# Tuning a nanobody against an ArsR-family regulator

The target is a bacterial DNA-binding transcriptional regulator of the ArsR family.

Target sequence: MDDALRAVADPTRRAIMELVRDGERSAGELARNFPGISRPAVSQHLRVLADAGLVDVRRDGNRRLYALRPEGLDDAAGFIERMWSAQLRRLKEAVENE

Starting nanobody, numbered sequentially along the chain: QVQLVESGGGLVQAGGSLRLSCAASGYTSNLQIMGWFRQAPGKEREGVAAMLLRSGIALYADSVKGRFTISRDKGKNTVYLQMDSLKPEDTATYYCAAIERSRYKLEYSHWGQGTQVTVSS

Modelled complex:
């Protein structure tokens, strides 16, 4: 959970995740289409995402293709859902005491 | 077919501001990214800013971070480039460009005609 939360805190990594959700992408593809990010920087972001379990890697000849691994967010999603449920309960109690 | 139309270019003194607009029309429901590129005479075209249209996430070239802001008008496929603290080095033709969603490729396939920005010292 902590690795996944740290990984998604960076807006560049969130953009990468959105793009690899729709289809497999190579690091070169991603670097060519984002201003202000070099090919080595994209590769490092992808390593962080892969280490956090947020992307899968597949070899395609001489290159690597990355795709979103949605299961990597299951623990963080569960935590957020539990927090929102608690907050909704407190809001309901506040409204009822007025 | 997608058409991109830029506006808002002009002549401005160094330190000044301009706001560029890019309106997308036609079959725009499949657009994923809209962005801004620029090309000065004798130089290669370079990316300036891009926005993922679903999430609103924006990315910037290092040379413009903190000075330029890309934004959008929700419900209209229009993006803006607010350019503040302009420098003579920002003088270029600015192009709007767009990427369509695709499982197979990620590339800018639609381009505007460009709008001139000139920053005088």
């Amino acid at each position: 959970m902590d690795d996944a939360l740290r990984a998604v805190a960076d807006p560049t990594r969130r953009a990468i995740m959105e793009l690899v959700r729709d289809g497999e992408r190579s690091a070169g593809e991603l670097a060519r289409n984002f201003p202000g990010i070099s090919r080595p920087a994209v590769s490092q972001h992808l390593r962080v995402l892969a280490d956090a379990g947020l992307v899968d890697v597949r070899r395609d000849g001489n290159r690597r293709l990355y795709a979103l691994r949605p299961e990597g967010l299951d623990d963080a999603a569960g935590f957020i859902e539990r927090m929102w449920s608690a907050q909704l309960r407190r809001l309901k109690e506040a409204v009822e005491n007025e | 077919q997608v058409q991109l139309v830029e506006s808002g270019g002009g002549l401005v003194q160094a330190g000044g501001s301009l706001r560029l607009s890019c309106a997308a029309s036609g079959y725009t429901s499949n657009l994923q990214i809209m962005g801004w590129f620029r090309q000065a005479p004798g130089k290669e075209r370079e990316g300036v800013a891009a926005m993922l249209l679903r999430s609103g996430i924006a990315l910037y070239a290092d040379s413009v971070k903190g000075r330029f802001t890309i934004s959008r008008d929700k419900g209209k496929n229009t993006v803006y480039l607010q350019m503040d603290s302009l420098k003579p080095e920002d003088t270029a033709t600015y192009y709007c460009a767009a990427i369509e969603r695709s499982r197979y490729k990620l590339e800018y396939s639609h381009w505007g005609q460009g709008t001139q920005v000139t920053v005088s010292s």

All structures and binding effects described here come from prediction, not experiment.

## CDR2 and the target's hydrophobic patch

Round 1 makes the CDR2 substitutions S55->N and L59->F, and predicted binding is improved. N55 keeps serine's hydrogen bond to target E18. L59 touches only target F34 and P35, whereas the larger F59 also reaches T12 and A15, spanning helix and loop. This extra packing plausibly outweighs losses elsewhere, including binder Q32's hydrogen bond to target D22. Both substitutions enter the parent sequence, the best design so far.

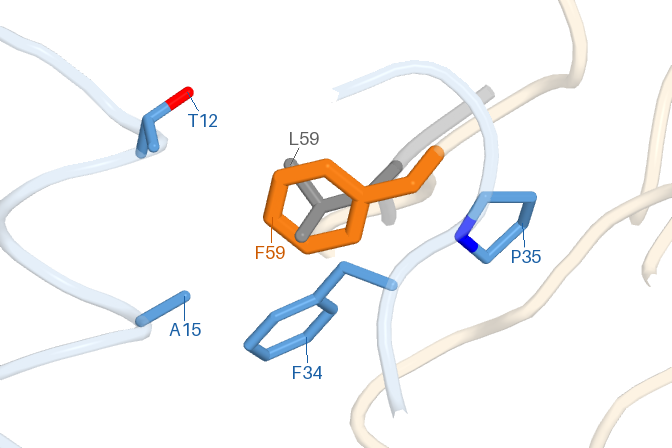
L59->F beside target T12, A15, F34 and P35, with the old side chain gray, the new one orange and target residues blue. Each close-up shows one of several predicted models, with close polar atoms joined by dashes; the text goes by what most predictions agree on, which may be fewer bonds.

Round 2 pairs I33->M in CDR1 with F59->Y, and comes out far behind in the prediction. M33 adds contact with target N33, while Y59 trades target P35 for I37. Despite new bonds to target E18, binder L106 and Y108 lose hydrogen bonds to target N33, hinting at a shifted fit.

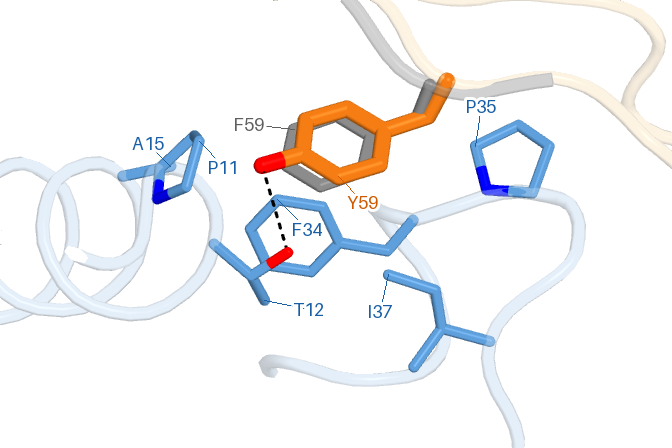
F59->Y near target T12, A15, F34, P35 and I37.

With L52->W and F59->L in round 3, the modelled interface deteriorates sharply. No reliable binding position emerges. Binder L52 normally rests against target A15, E18 and F34, where tryptophan may be too bulky, while leucine at 59 removes the ring.

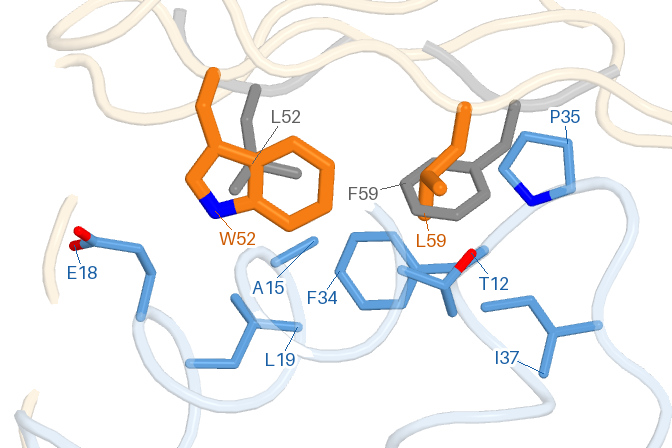
L52->W and F59->L among target A15, E18, F34 and P35.

Round 4 tries L52->K and F59->R, which are predicted to impair binding severely. The complex cannot be placed with confidence. Both substitutions bring charge to the largely nonpolar patch around target A15 and F34, probably a poor match despite nearby E18.

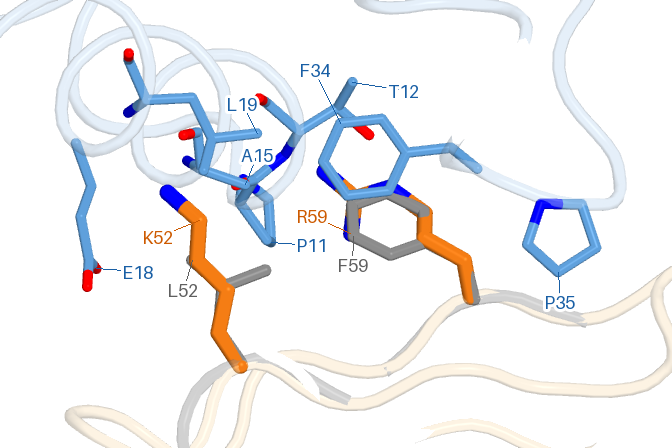
L52->K and F59->R overlaid on the parent pose near target A15, E18 and F34.

## CDR2 and the neighboring loops

In round 5, L52->I and the CDR3 substitution Y108->P leave predicted binding greatly reduced. The docking is uncertain. Isoleucine branches closer to the backbone than leucine, and proline cannot reproduce tyrosine's packing and hydrogen bond with target N33. Either could be responsible.

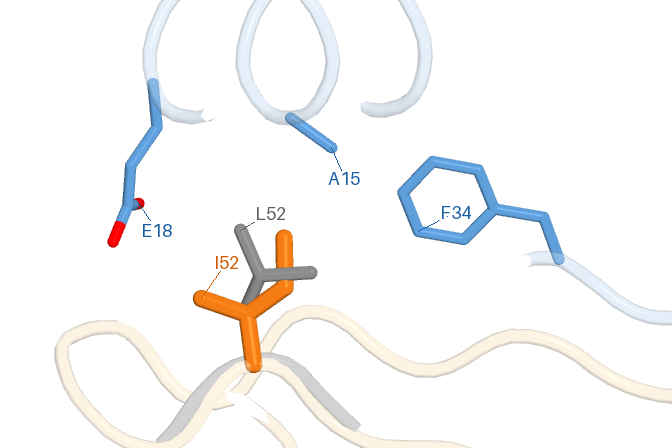
L52->I overlaid on the parent pose beside target A15, E18 and F34.

Round 6 combines F59->L with K105->S in CDR3, and falls far behind in the prediction. Of the ring's target contacts, L59 keeps only F34. S105 makes a backbone hydrogen bond with target R25, which lysine only grazes, but binder L106 loses its hold on target E29.

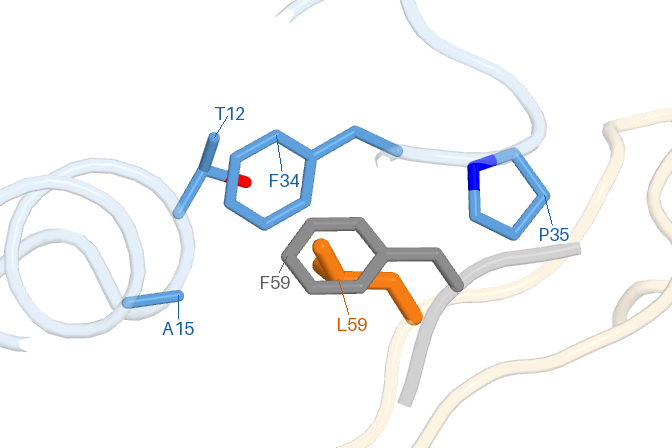
F59->L beside target T12, A15, F34 and P35.

Round 7 brings Q32->L in CDR1 together with F59->L, and the modelled interface deteriorates markedly. L32 lies against target L19, as glutamine does, but L59 again retreats to target F34. Even a new salt bridge from binder R54 to target E18 does not compensate. This recurring pattern suggests that the ring matters.

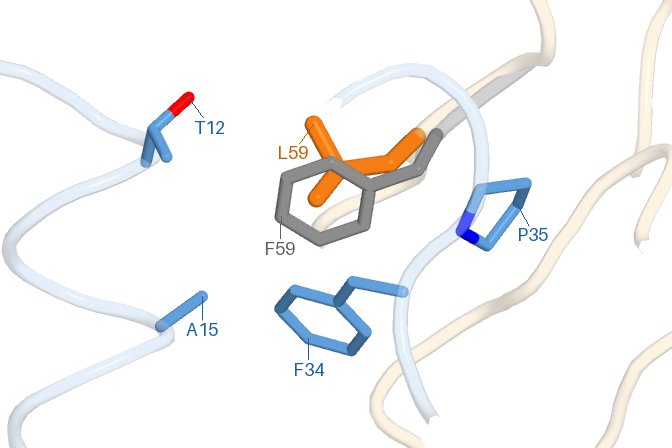
F59->L with target T12, A15, F34 and P35.

For F59->Q and E107->Y in round 8, predicted binding is much reduced. No dependable pose results. Binder E107, in CDR3, only brushes target N33, so replacing the well-packed ring with a polar amide is the likelier cause.

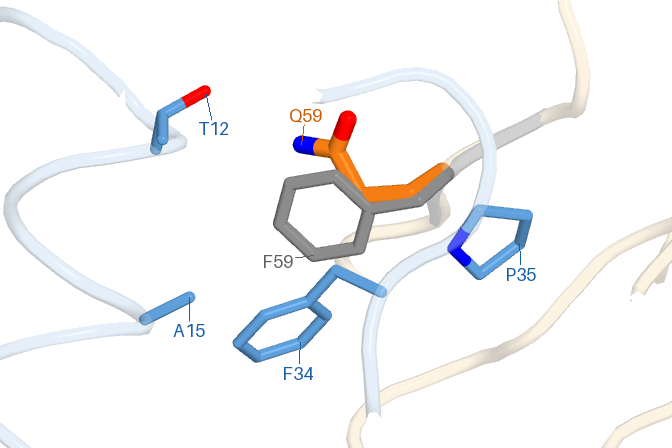
F59->Q overlaid on the parent pose near target T12, A15, F34 and P35.

Round 9, I57->R with F59->T, is predicted to impair binding greatly. The model finds no convincing arrangement. Binder I57, in CDR2, covers target P11 and A15; arginine would put positive charge near target R14, and threonine is probably too short to replace the ring.

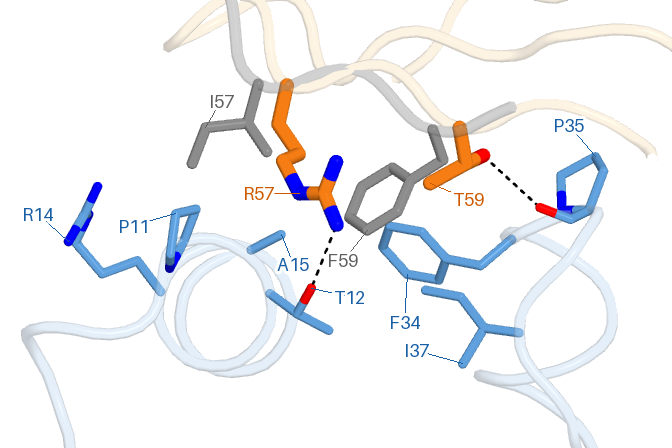
I57->R and F59->T near target P11, R14, A15 and F34.

## The target's E18 and N33 surroundings

Round 10 introduces N55->S and the CDR3 substitution I99->E, and comes out ahead in the prediction. The restored serine still hydrogen-bonds to target E18, and binder I57 regains target R14. I99 leans on target N33, whereas E99 only skims L19 and N33. Binder F59 also loses target P35, and binder L106 a hydrogen bond to target N33, so the contacts do not readily explain the gain. This becomes the parent sequence.

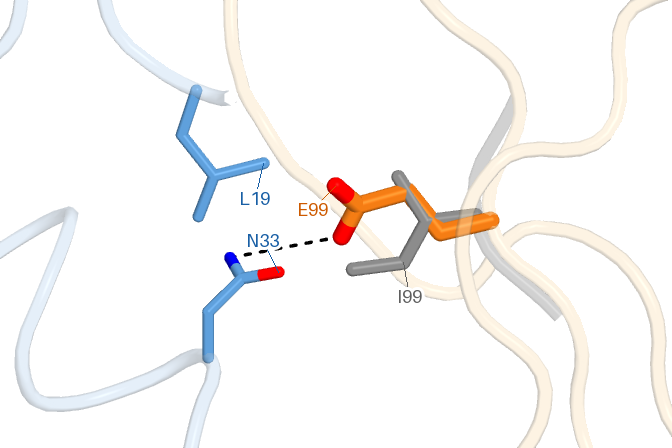
I99->E beside target L19 and N33.

After L52->P and S55->N in round 11, the modelled interface deteriorates badly. Proline gives up leucine's packing against target A15 and E18. N55 bonds to the backbone of target P11 instead of to E18, and binder I57 leaves target R14 and A15. Since asparagine works in round 1, proline distorting CDR2 is the likelier explanation.

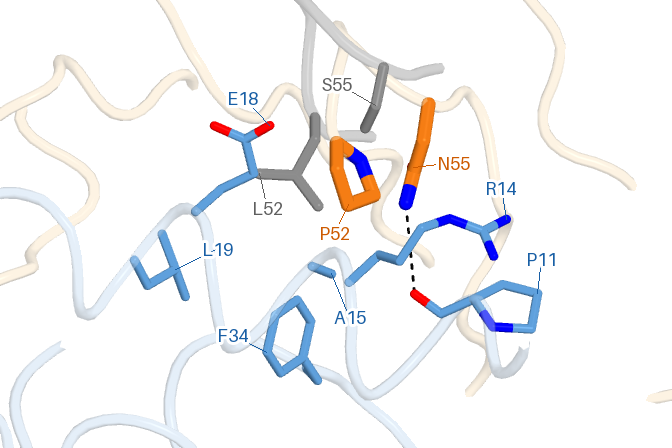
L52->P and S55->N near target P11, A15, E18 and F34.

Round 12 makes S102->T and Y108->F in CDR3, and predicted binding drops steeply. The pose is unresolved. Phenylalanine lacks the hydroxyl that likely bonds to target N33's backbone, and threonine's branching may disturb serine's backbone hydrogen bond with target R25.

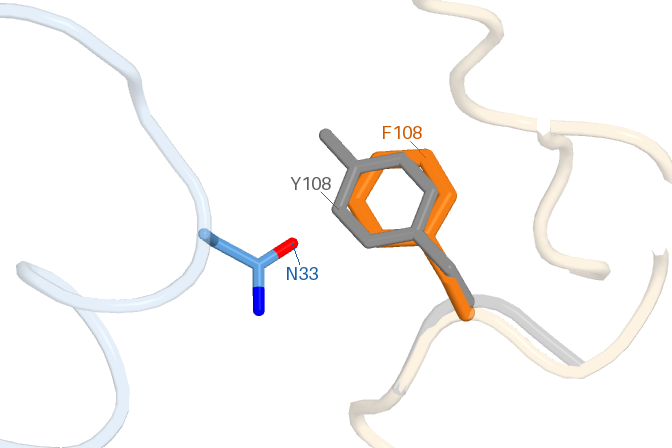
Y108->F overlaid on the parent pose beside target N33.

Round 13, with Q32->M and L106->W, comes out far behind in the prediction. No trustworthy complex forms. Binder Q32 scarcely meets target L19, but L106 in CDR3 nestles among target L19, R25, E29 and N33, a space that tryptophan may overfill.

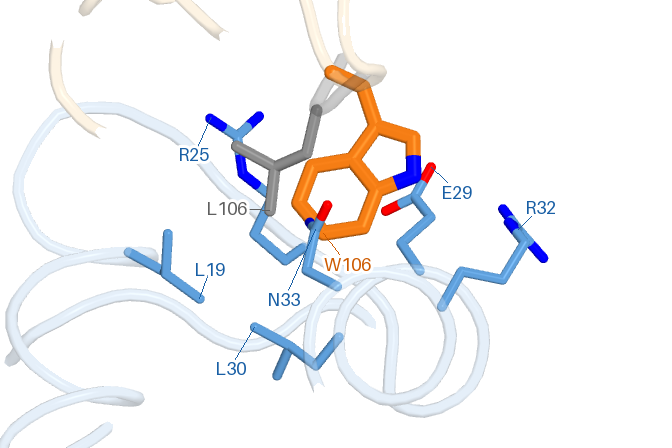
L106->W among target L19, R25, E29 and N33.

In round 14, L52->Q and Y104->S reduce predicted binding. Q52 keeps leucine's packing and adds a hydrogen bond to target A15's backbone, while S104 in CDR3 preserves a backbone hydrogen bond with target R25. However, binder I33, S55 and I57 lose target L19, E18 and R14, respectively, which may outweigh the new bond.

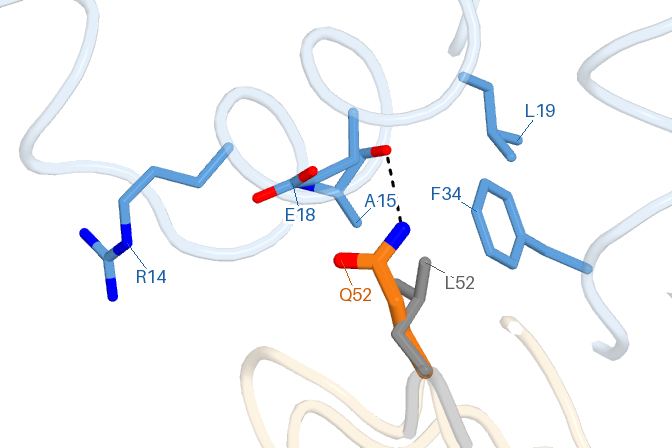
L52->Q near target R14, A15, E18, L19 and F34.

## The target's P35 and D22–R25 loops

Round 15 tests A50->L in CDR2 with Y108->H, and the modelled interface deteriorates heavily. Placement on the target is doubtful. Binder A50 already touches target P35, perhaps leaving no room for leucine, and histidine may not match tyrosine's reach to target N33.

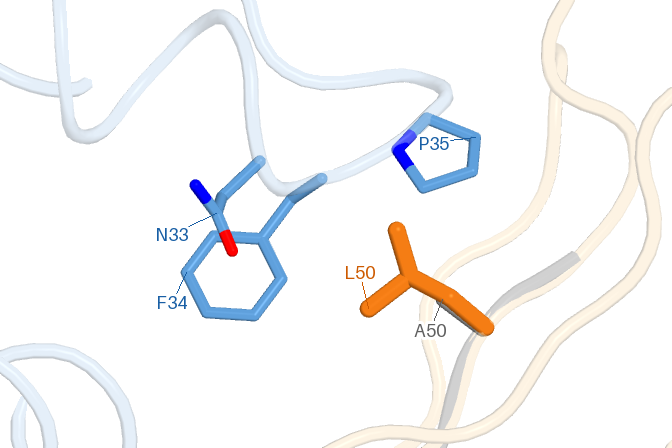
A50->L overlaid on the parent pose near target N33, F34 and P35.

A50->I and L106->Y, in round 16, are predicted to impair binding severely. Again there is no settled pose. Both enlarge side chains already in contact, against target P35 and between target L19 and N33, so crowding is plausible.

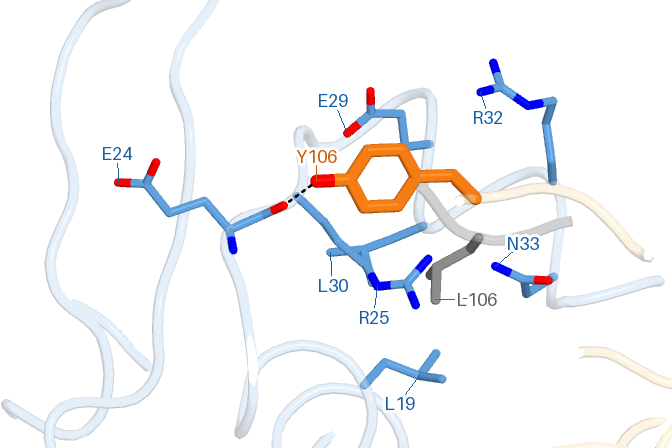
L106->Y among target L19, R25, E29 and N33.

With S55->D and R103->P, round 17 comes out behind in the prediction. In CDR3, P103 stays as marginal to target D22, G23 and R25 as arginine. D55 replaces a hydrogen bond to target E18 with a neighboring negative charge, making repulsion the likelier cause.

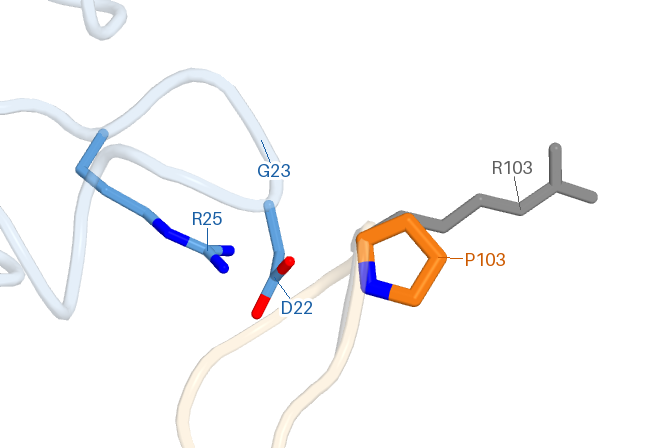
R103->P beside target D22, G23 and R25.

Round 18 pairs R54->P in CDR2 with S102->Y, and predicted binding is greatly reduced. Proline removes a positive charge near target R21 but may constrain the loop. Y102 rests on target D22 and loses serine's backbone hydrogen bond with target R25, although binder R103 gains one. The contacts do not single out a cause.

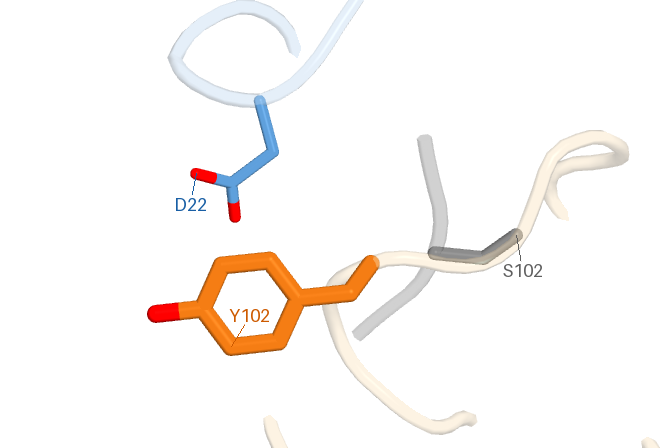
S102->Y beside target D22.

## The interface as a whole

The best design, from round 10, carries L59->F and I99->E. It comes out far ahead of the start in the prediction, with moderate confidence in its interface.

Final sequence: QVQLVESGGGLVQAGGSLRLSCAASGYTSNLQIMGWFRQAPGKEREGVAAMLLRSGIAFYADSVKGRFTISRDKGKNTVYLQMDSLKPEDTATYYCAAEERSRYKLEYSHWGQGTQVTVSS

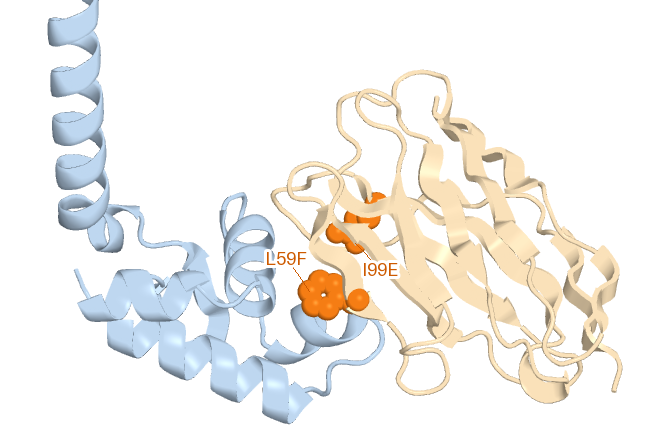
The final complex, with the target pale blue, the binder pale orange and side chains differing from the start as orange spheres.

Because substitutions come in pairs, single-position preferences remain inferences. The predictions favor nonpolar CDR2 side chains over target P11, T12, A15 and F34: phenylalanine at 59, leucine at 52 and isoleucine at 57. They also favor a small alanine at 50 against target P35 and a neutral hydrogen-bond donor at 55 facing target E18.

In CDR3, they favor leucine at 106 between target L19 and N33, tyrosine at 108 against target N33, and backbone hydrogen bonds from 102 and 104 to target R25. Binder R101 adds a salt bridge to target D22, and glutamate suits 99 for reasons that remain unclear. The predictions argue against extra bulk at 50, 52 or 106, charge on the nonpolar patch, an acid at 55, and proline at 52 or 54.